Nanobody variants against a barstar domain protein

The target is a barstar (barnase inhibitor) domain-containing protein from unclassified Candidatus Arthromitus.

Target sequence: MEFESIVLIHRKEGRFLEEGYRIKVETCFENIKSFYEENGLVFLVLNLEEEFTDEKFDEIFEKFCYDDFDKLDVKIYPKDNEYYPTFIVEMKNNCKDVLQEKINNILELFMEKVVKIYCNDI

Starting nanobody, numbered sequentially along the chain: QVQLVESGGGLVQAGDSLTLSCAASGRTSSLTNTGWFRQHPGKEREFVASIYTVGGYTYYADSVKGRFTISRDDVKNMVYLQMNSLKPEDTAVYYCAATSRVLLGFTPEKYGYWGQGTQVTVSS

This is the structural model for those sequences.
Amino acid sequence: MEFESIVLIHRKEGRFLEEGYRIKVETCFENIKSFYEENGLVFLVLNLEEEFTDEKFDEIFEKFCYDDFDKLDVKIYPKDNEYYPTFIVEMKNNCKDVLQEKINNILELFMEKVVKIYCNDI
Amino acid sequence: QVQLVESGGGLVQAGDSLTLSCAASGRTSSLTNTGWFRQHPGKEREFVASIYTVGGYTYYADSVKGRFTISRDDVKNMVYLQMNSLKPEDTAVYYCAATSRVLLGFTPEKYGYWGQGTQVTVSS
């Protein structure tokens, strides 16, 4: 069975330095905009590449539930000034196997949170 | 790398029921959402229903709510569309589609994998 993959990009002062780990991605591959490490922190940048009105754009961030990401030992927050709604997931660097598991847990949780925005849980 | 094959289309009378099936094969583990679209003669494809792998959340177009039900069987890699109380305006080619992204809007351009389509014809 083949999986999609992303490569951890090591950056210094915002610039490409070298390629690092190759991580298998089990879900939400097309929501990943970048995956990089800088100064010991790993960043996974996720977006919803869809057209929204300004009101809907703001509503998405208001309704997105940030809970439970701290249970994965990560921090998630909006990234301002993007054309599409964009989230940054920030975590400590680690070995490949730990990052691979963590990235896929993050993506599954992200999918759950996005789904709940649209489908109100009445 | 994902193949989708629809089945179950046909000719029925108004008020009848019909079940469409979508068999998925290949690299299906990365899929997040599978849905159904339909295309009326001379029109663009329109959203009918979709189902997410997480939580089994389902979404329906207003025109089919209460009449159609989407469901999935993870073991068989099958997605079903149960269509009840069919109307002549439901006549269309129905397409199974799938994506590996999470979406808030269900438009055809956001789905990367498509089946060949199956004709559903509802006579009055």

All structures and effects on binding here are a model's predictions, presumably reasonable but not measured.

Problem 1. Binder Arg27 in CDR1 touches target Glu2, Phe3 and Glu4, forming a salt bridge with Glu4. In CDR3, Ser100 shares a backbone hydrogen bond with target Phe29, Arg101 pairs with target Glu30, and Leu103 touches target Glu50. Do p.Arg27Asn, p.Ser100Thr, p.Arg101Lys and p.Leu103Arg together damage the interface?

Solution. Yes, binding likely suffers, so the starting design remains the baseline. The variant has no reliable placement, and no single mutation can be blamed.

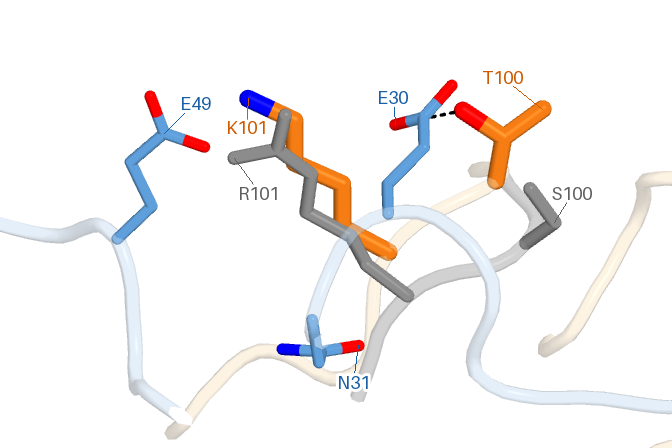
Mutations p.Arg101Lys and p.Ser100Thr near target Glu30, Asn31 and Glu49, with old side chains gray, new ones orange and target residues blue. In every panel, a dashed line is a polar contact in that particular model; the text goes by what most predictions agree on, which may be fewer bonds.

Problem 2. Binder Ser29 in CDR1 rests against target Phe3. How does p.Ser29Ile fare against the baseline?

Solution. It is predicted to fare worse. Its position on the target is uncertain, so contacts cannot explain why.

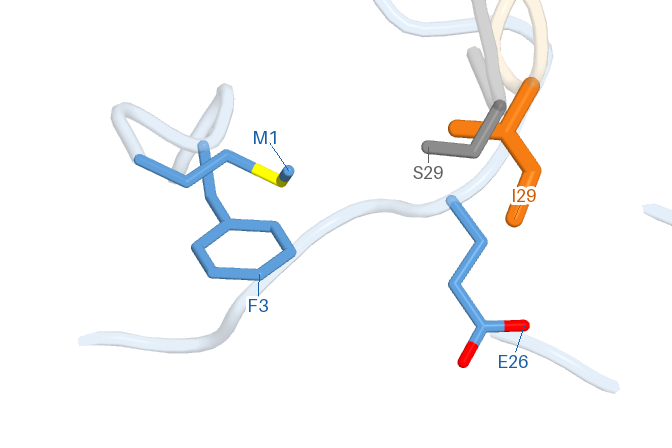
Mutation p.Ser29Ile beside target Met1, Phe3 and Glu26.

Problem 3. In CDR2, binder Tyr57 and Tyr59 both contact target Val115 and Cys119. Binder Arg101 pairs with target Glu30, while binder Leu104 sits among target Leu48, Phe52, Ile60, Val114, Ile117 and Tyr118. Is combining p.Tyr57Ser, p.Tyr59Asp, p.Arg101Gly and p.Leu104Tyr affinity-enhancing, affinity-reducing or affinity-neutral?

Solution. Strongly affinity-reducing, by prediction, with no dependable pose. Lost aromatic packing, a lost salt bridge or crowding at position 104 could each contribute.

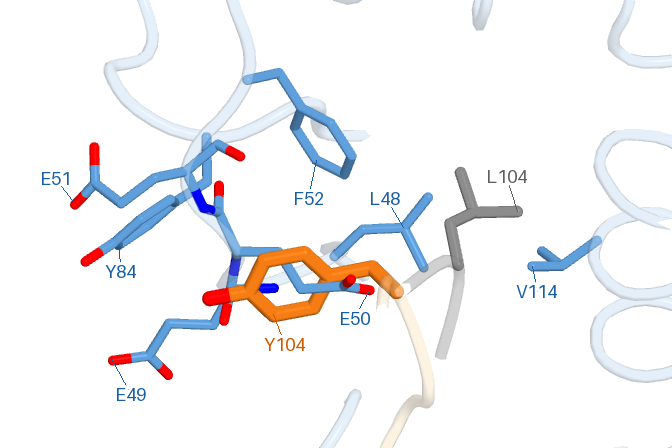
Mutation p.Leu104Tyr, laid onto the baseline's pose, near target Leu48, Phe52 and Val114.

Problem 4. Binder Tyr59 hydrogen-bonds to the backbone of target Val115 and touches Cys119. Does p.Tyr59Gln harm the interface?

Solution. Yes, binding likely weakens, and the pose becomes uncertain. Glutamine can form hydrogen bonds but may lack the ring's reach and packing surface.

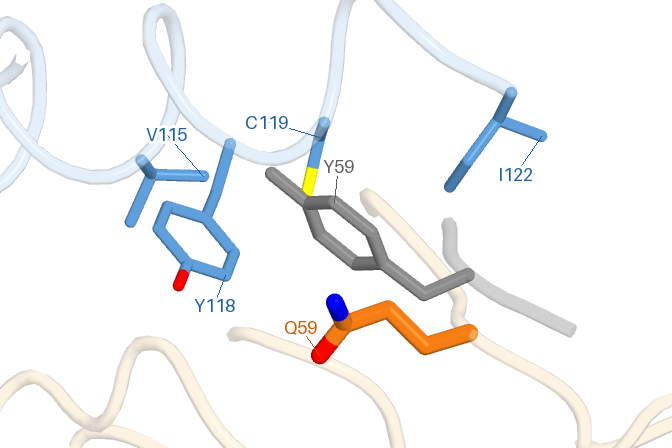
Mutation p.Tyr59Gln with target Val115, Tyr118 and Cys119.

Problem 5. In CDR3, binder Val102 contacts target Cys28, Phe110, Met111 and Val114, and its backbone bonds to Asn31. Binder Leu103, Leu104 and Gly105 line target Glu50, with Leu104 also filling the hydrophobic patch around target Phe52. How does a variant with p.Val102Leu, p.Leu103Ile, p.Leu104Val and p.Gly105Gln fare?

Solution. It is predicted to fare better and becomes the baseline. Leu102 adds target Leu48, Gln105 adds hydrogen bonds to target Glu50 and the Glu51 backbone, and binder Ser100 gains one to target Glu30. These gains may outweigh reduced packing by Ile103 and Val104 and lost hydrogen bonds from binder Tyr59 and Lys110, though this step isolates no mutation.

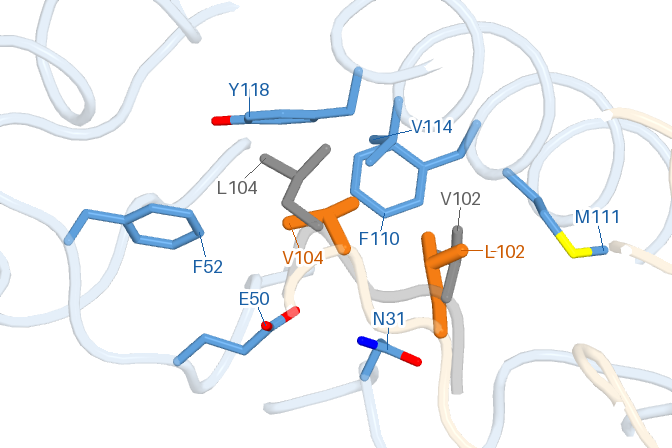
Mutations p.Val102Leu and p.Leu104Val among target Phe52, Phe110, Met111, Val114 and Tyr118.

Problem 6. Binder Leu102 occupies a pocket formed by target Cys28, Leu48, Phe110, Met111 and Val114. Does p.Leu102Thr enhance, reduce or preserve affinity?

Solution. It greatly reduces predicted affinity, leaving no trustworthy pose. A smaller, polar side chain probably suits this nonpolar pocket poorly.

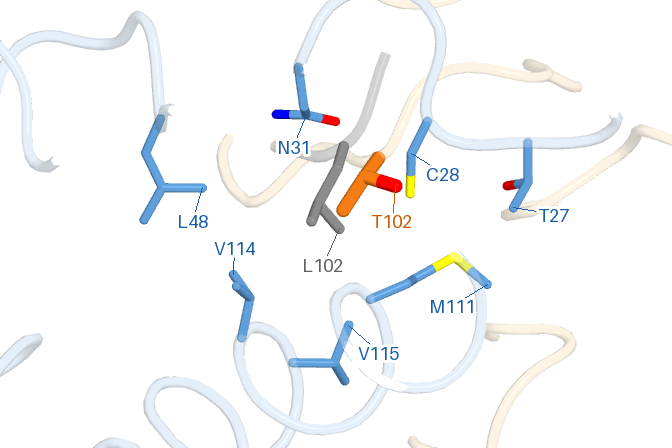
Mutation p.Leu102Thr amid target Cys28, Leu48, Met111 and Val114.

Problem 7. Binder Gln105 hydrogen-bonds to target Glu50 and the Glu51 backbone, and lies against Phe52. Does p.Gln105Arg damage the interface?

Solution. Yes, binding likely suffers badly. Arginine keeps the packing and the bond to target Glu51 but loses the bonds to Glu50. Hydrogen-bond geometry seems to matter more here than an opposite charge.

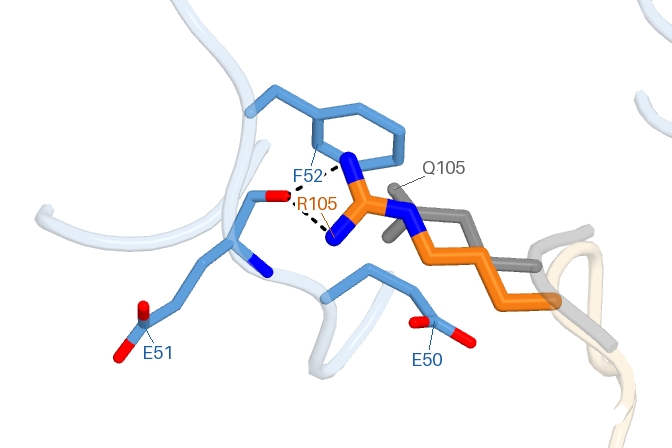
Mutation p.Gln105Arg beside target Glu50, Glu51 and Phe52.

Problem 8. Binder Tyr52 in CDR2 leans on target Val115 and Cys119. How does p.Tyr52Met compare with the baseline?

Solution. It fares worse in the prediction. Methionine keeps target Val115 but loses Cys119, suggesting that a broad ring covers this surface better than a flexible chain.

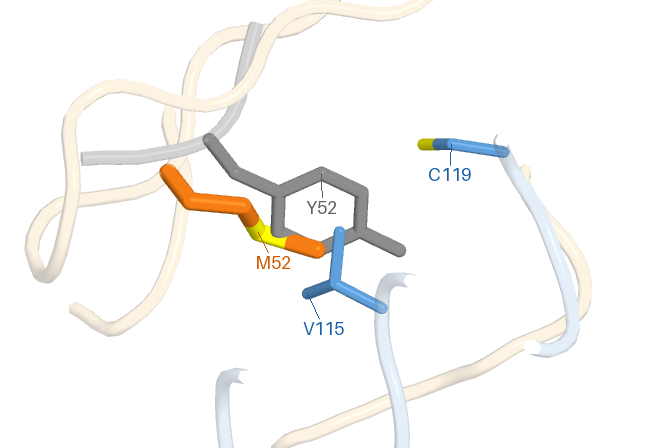
Mutation p.Tyr52Met with target Val115 and Cys119.

Problem 9. Binder Leu102 is surrounded by nonpolar target residues, including Leu48, Phe110 and Met111. Is p.Leu102Arg affinity-enhancing, affinity-reducing or affinity-neutral?

Solution. It is predicted to be strongly affinity-reducing, and the binder cannot be placed reliably. Burying a long, charged side chain here is probably costly.

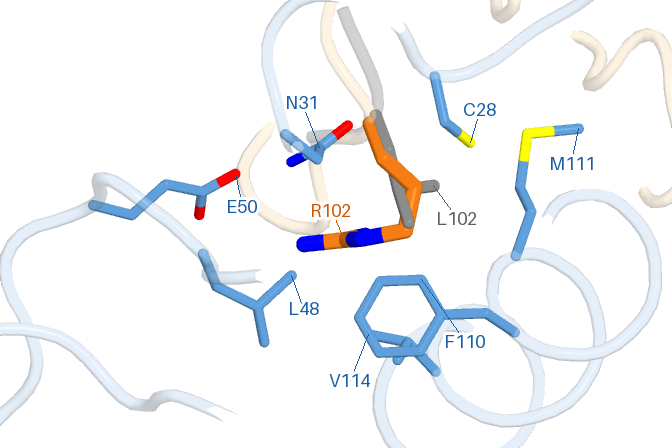
Mutation p.Leu102Arg among target Cys28, Leu48, Phe110 and Met111.

Problem 10. Binder Arg101 touches target Glu30. Also in CDR3, Ile103 grazes target Glu50, Gln105 bonds to it and Lys110 rests against it. Do p.Arg101His, p.Ile103Asn, p.Gln105Tyr and p.Lys110Arg together harm the interface?

Solution. Yes, binding likely suffers greatly, and no clear pose emerges. Losing Gln105 is a plausible cause given step 7, but the other mutations may contribute.

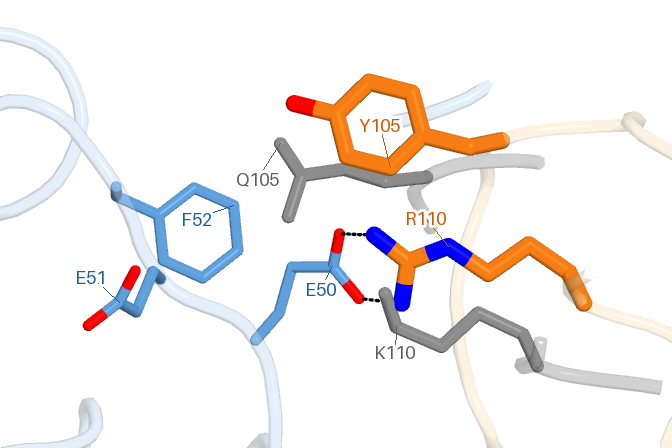
Mutations p.Gln105Tyr and p.Lys110Arg near target Glu50, Glu51 and Phe52.

Problem 11. Binder Gln105 holds the target loop from Glu50 to Phe52 through hydrogen bonds and packing. How does p.Gln105Leu fare?

Solution. It is predicted to fare far worse. Leucine leaves that loop and touches only target Tyr118, while binder Tyr57 and Arg101 also lose contacts. The likely cause is that its side chain cannot form hydrogen bonds.

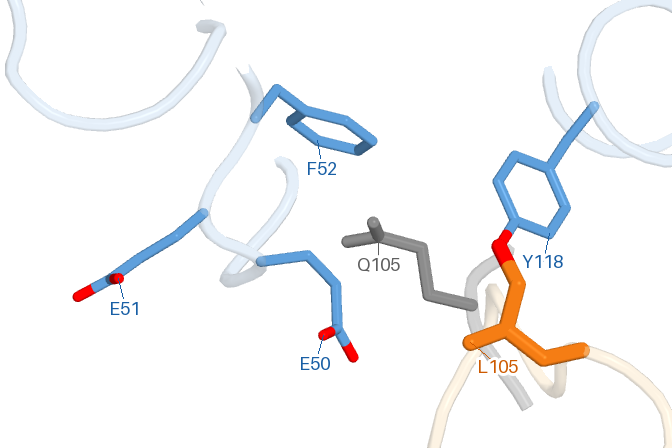
Mutation p.Gln105Leu with target Glu50, Glu51, Phe52 and Tyr118.

Problem 12. Binder Ser29 now grazes target Glu26, and binder Tyr57 covers target Val115, Lys116 and Cys119. Binder Val104 and Gln105 both engage target Glu50 and Phe52. Does combining p.Ser29Tyr, p.Tyr57Lys, p.Val104Lys and p.Gln105Asn enhance, reduce or preserve affinity?

Solution. It reduces predicted affinity. Tyr29 reaches target Phe3 and Lys104 retains valine's contacts, but Lys57 keeps only target Cys119 and Asn105 scarcely reaches target Glu50. The shorter amide may explain part of the loss.

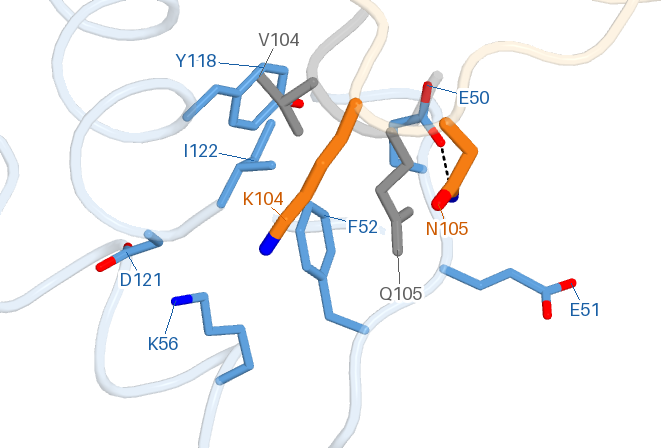
Mutations p.Val104Lys and p.Gln105Asn near target Glu50, Phe52 and Tyr118.

Problem 13. Binder Lys110 lies against target Glu50 without a salt bridge. Does p.Lys110Asn damage the interface?

Solution. No, it likely benefits binding greatly, and this variant becomes the baseline. Asn110 keeps the packing and adds a hydrogen bond to target Glu50, although binder Leu102 loses touch with target Leu48. The short amide probably positions its donor better than flexible lysine does.

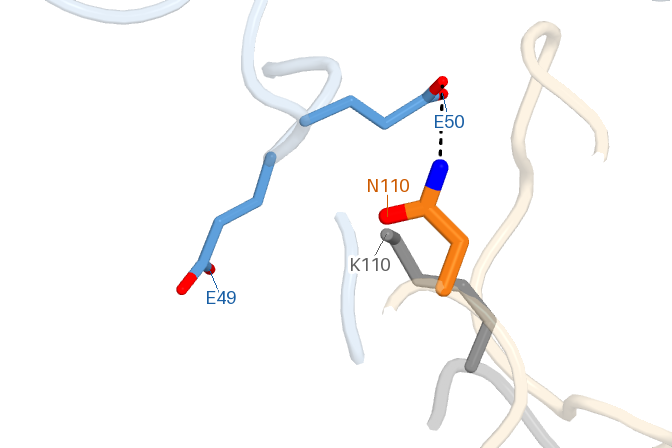
Mutation p.Lys110Asn beside target Glu49 and Glu50.

Problem 14. Binder Leu102 now contacts target Cys28, Phe110, Met111 and Val114. How does p.Leu102Ser compare with the baseline?

Solution. It is predicted to fare worse. Serine preserves the backbone bond to target Asn31 but loses Cys28 and Phe110, presumably leaving the pocket underfilled.

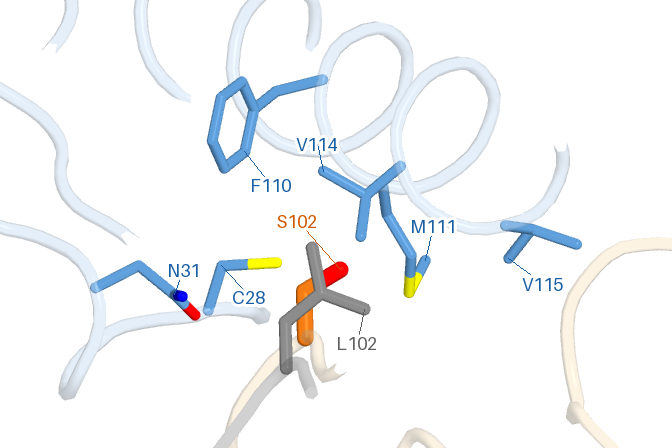
Mutation p.Leu102Ser amid target Cys28, Asn31, Phe110 and Met111.

Problem 15. Binder Thr32 in CDR1 touches target Met111. Is p.Thr32Ile affinity-enhancing, affinity-reducing or affinity-neutral?

Solution. Affinity-enhancing, by prediction, and it joins the baseline. Ile32 adds target Cys28 and binder Leu102 regains target Leu48, while binder Val54 loses target Glu112. A larger, nonpolar side chain probably suits the pocket's sulfur-containing edge.

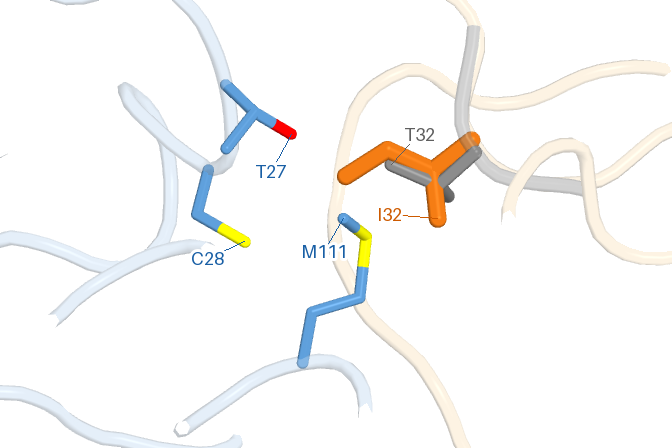
Mutation p.Thr32Ile with target Thr27, Cys28 and Met111.

Problem 16. Binder Ile32 touches target Cys28 and Met111, and binder Val104 touches target Phe52, Val114 and Tyr118. Further along CDR3, Pro108 makes no lasting contact and Asn110 bonds to target Glu50. Do p.Ile32Thr, p.Val104Leu, p.Pro108Arg and p.Asn110Arg together harm the interface?

Solution. Yes, binding likely suffers severely. Thr32 loses target Cys28, and Arg110 trades the bond to target Glu50 for one to the Glu49 backbone. Leu104 and Arg108 add no partners. Undoing the gains of steps 13 and 15 plausibly contributes.

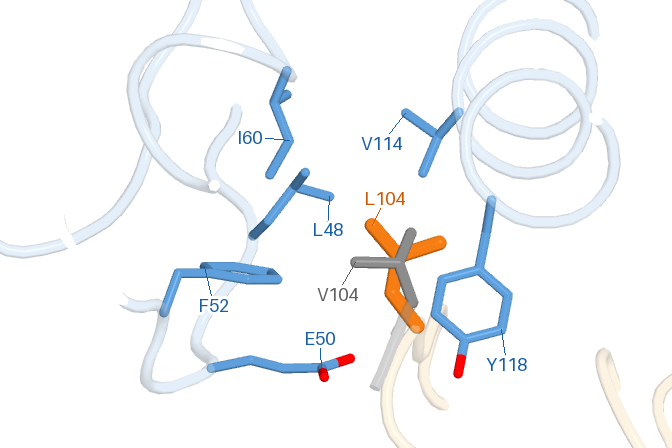
Mutation p.Val104Leu among target Glu50, Phe52, Val114 and Tyr118.

Problem 17. Binder Arg27 touches target Glu2 and forms a salt bridge with Glu4. How does p.Arg27Gln fare?

Solution. It fares about equally in the prediction, so the baseline stays. Glutamine loses the salt bridge and only brushes target Glu2, suggesting that these contacts near the chain's end contribute little.

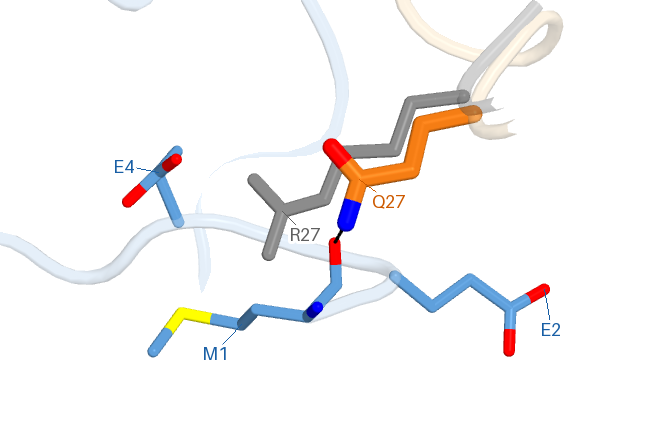
Mutation p.Arg27Gln beside target Met1, Glu2 and Glu4.

Problem 18. Binder Arg27 contacts target Glu2 and Glu4, and binder Ile103 touches target Glu50. In CDR2, Tyr57 covers target Val115, Lys116 and Cys119, while Tyr59 bonds to the target backbone at Val115 and Cys119. Does combining p.Arg27Leu, p.Tyr57Asp, p.Tyr59Ala and p.Ile103Phe enhance, reduce or preserve affinity?

Solution. It reduces predicted affinity. Leu27 still touches target Glu2, and Phe103 target Glu50. Asp57 gains a salt bridge with target Lys116 but loses Cys119, and Ala59 has no steady partner. Removing the tyrosines is a plausible cause, though this step does not isolate it.

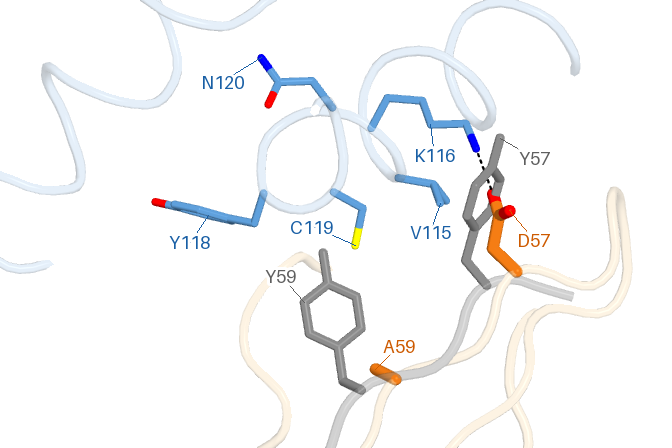
Mutations p.Tyr57Asp and p.Tyr59Ala near target Val115, Lys116, Tyr118 and Cys119.

The best design is the baseline from step 15, carrying p.Thr32Ile, p.Val102Leu, p.Leu103Ile, p.Leu104Val, p.Gly105Gln and p.Lys110Asn. It is predicted to fare far better than the start, and its interface is modelled with confidence.

Final sequence: QVQLVESGGGLVQAGDSLTLSCAASGRTSSLINTGWFRQHPGKEREFVASIYTVGGYTYYADSVKGRFTISRDDVKNMVYLQMNSLKPEDTAVYYCAATSRLIVQFTPENYGYWGQGTQVTVSS

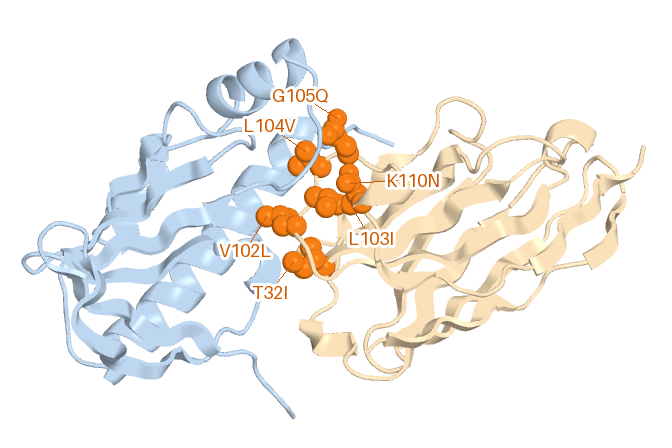
The whole final complex, with the target pale blue, the binder pale orange and side chains that differ from the start as orange spheres.

Against this target, the predictions favor nonpolar side chains around target Cys28 and Met111, with leucine at binder position 102 filling the pocket and isoleucine at 32 beside it. Valine at binder position 104 is compatible with the nearby patch at target Phe52 and Tyr118. At target Glu50, they favor neutral amides that form hydrogen bonds, namely binder Gln105 and Asn110. Along target Val115 to Cys119, they favor keeping binder Tyr52, Tyr57 and Tyr59, although Tyr57 is never tested alone.

The predictions argue against polar or charged side chains at binder position 102, arginine or leucine at 105, isoleucine at 29, and removal of the CDR2 rings. Charge pairing alone is a poor guide: the salt bridge from binder Arg27 appears dispensable, and the target's acidic loop is predicted to prefer well-placed amides to long, positive side chains.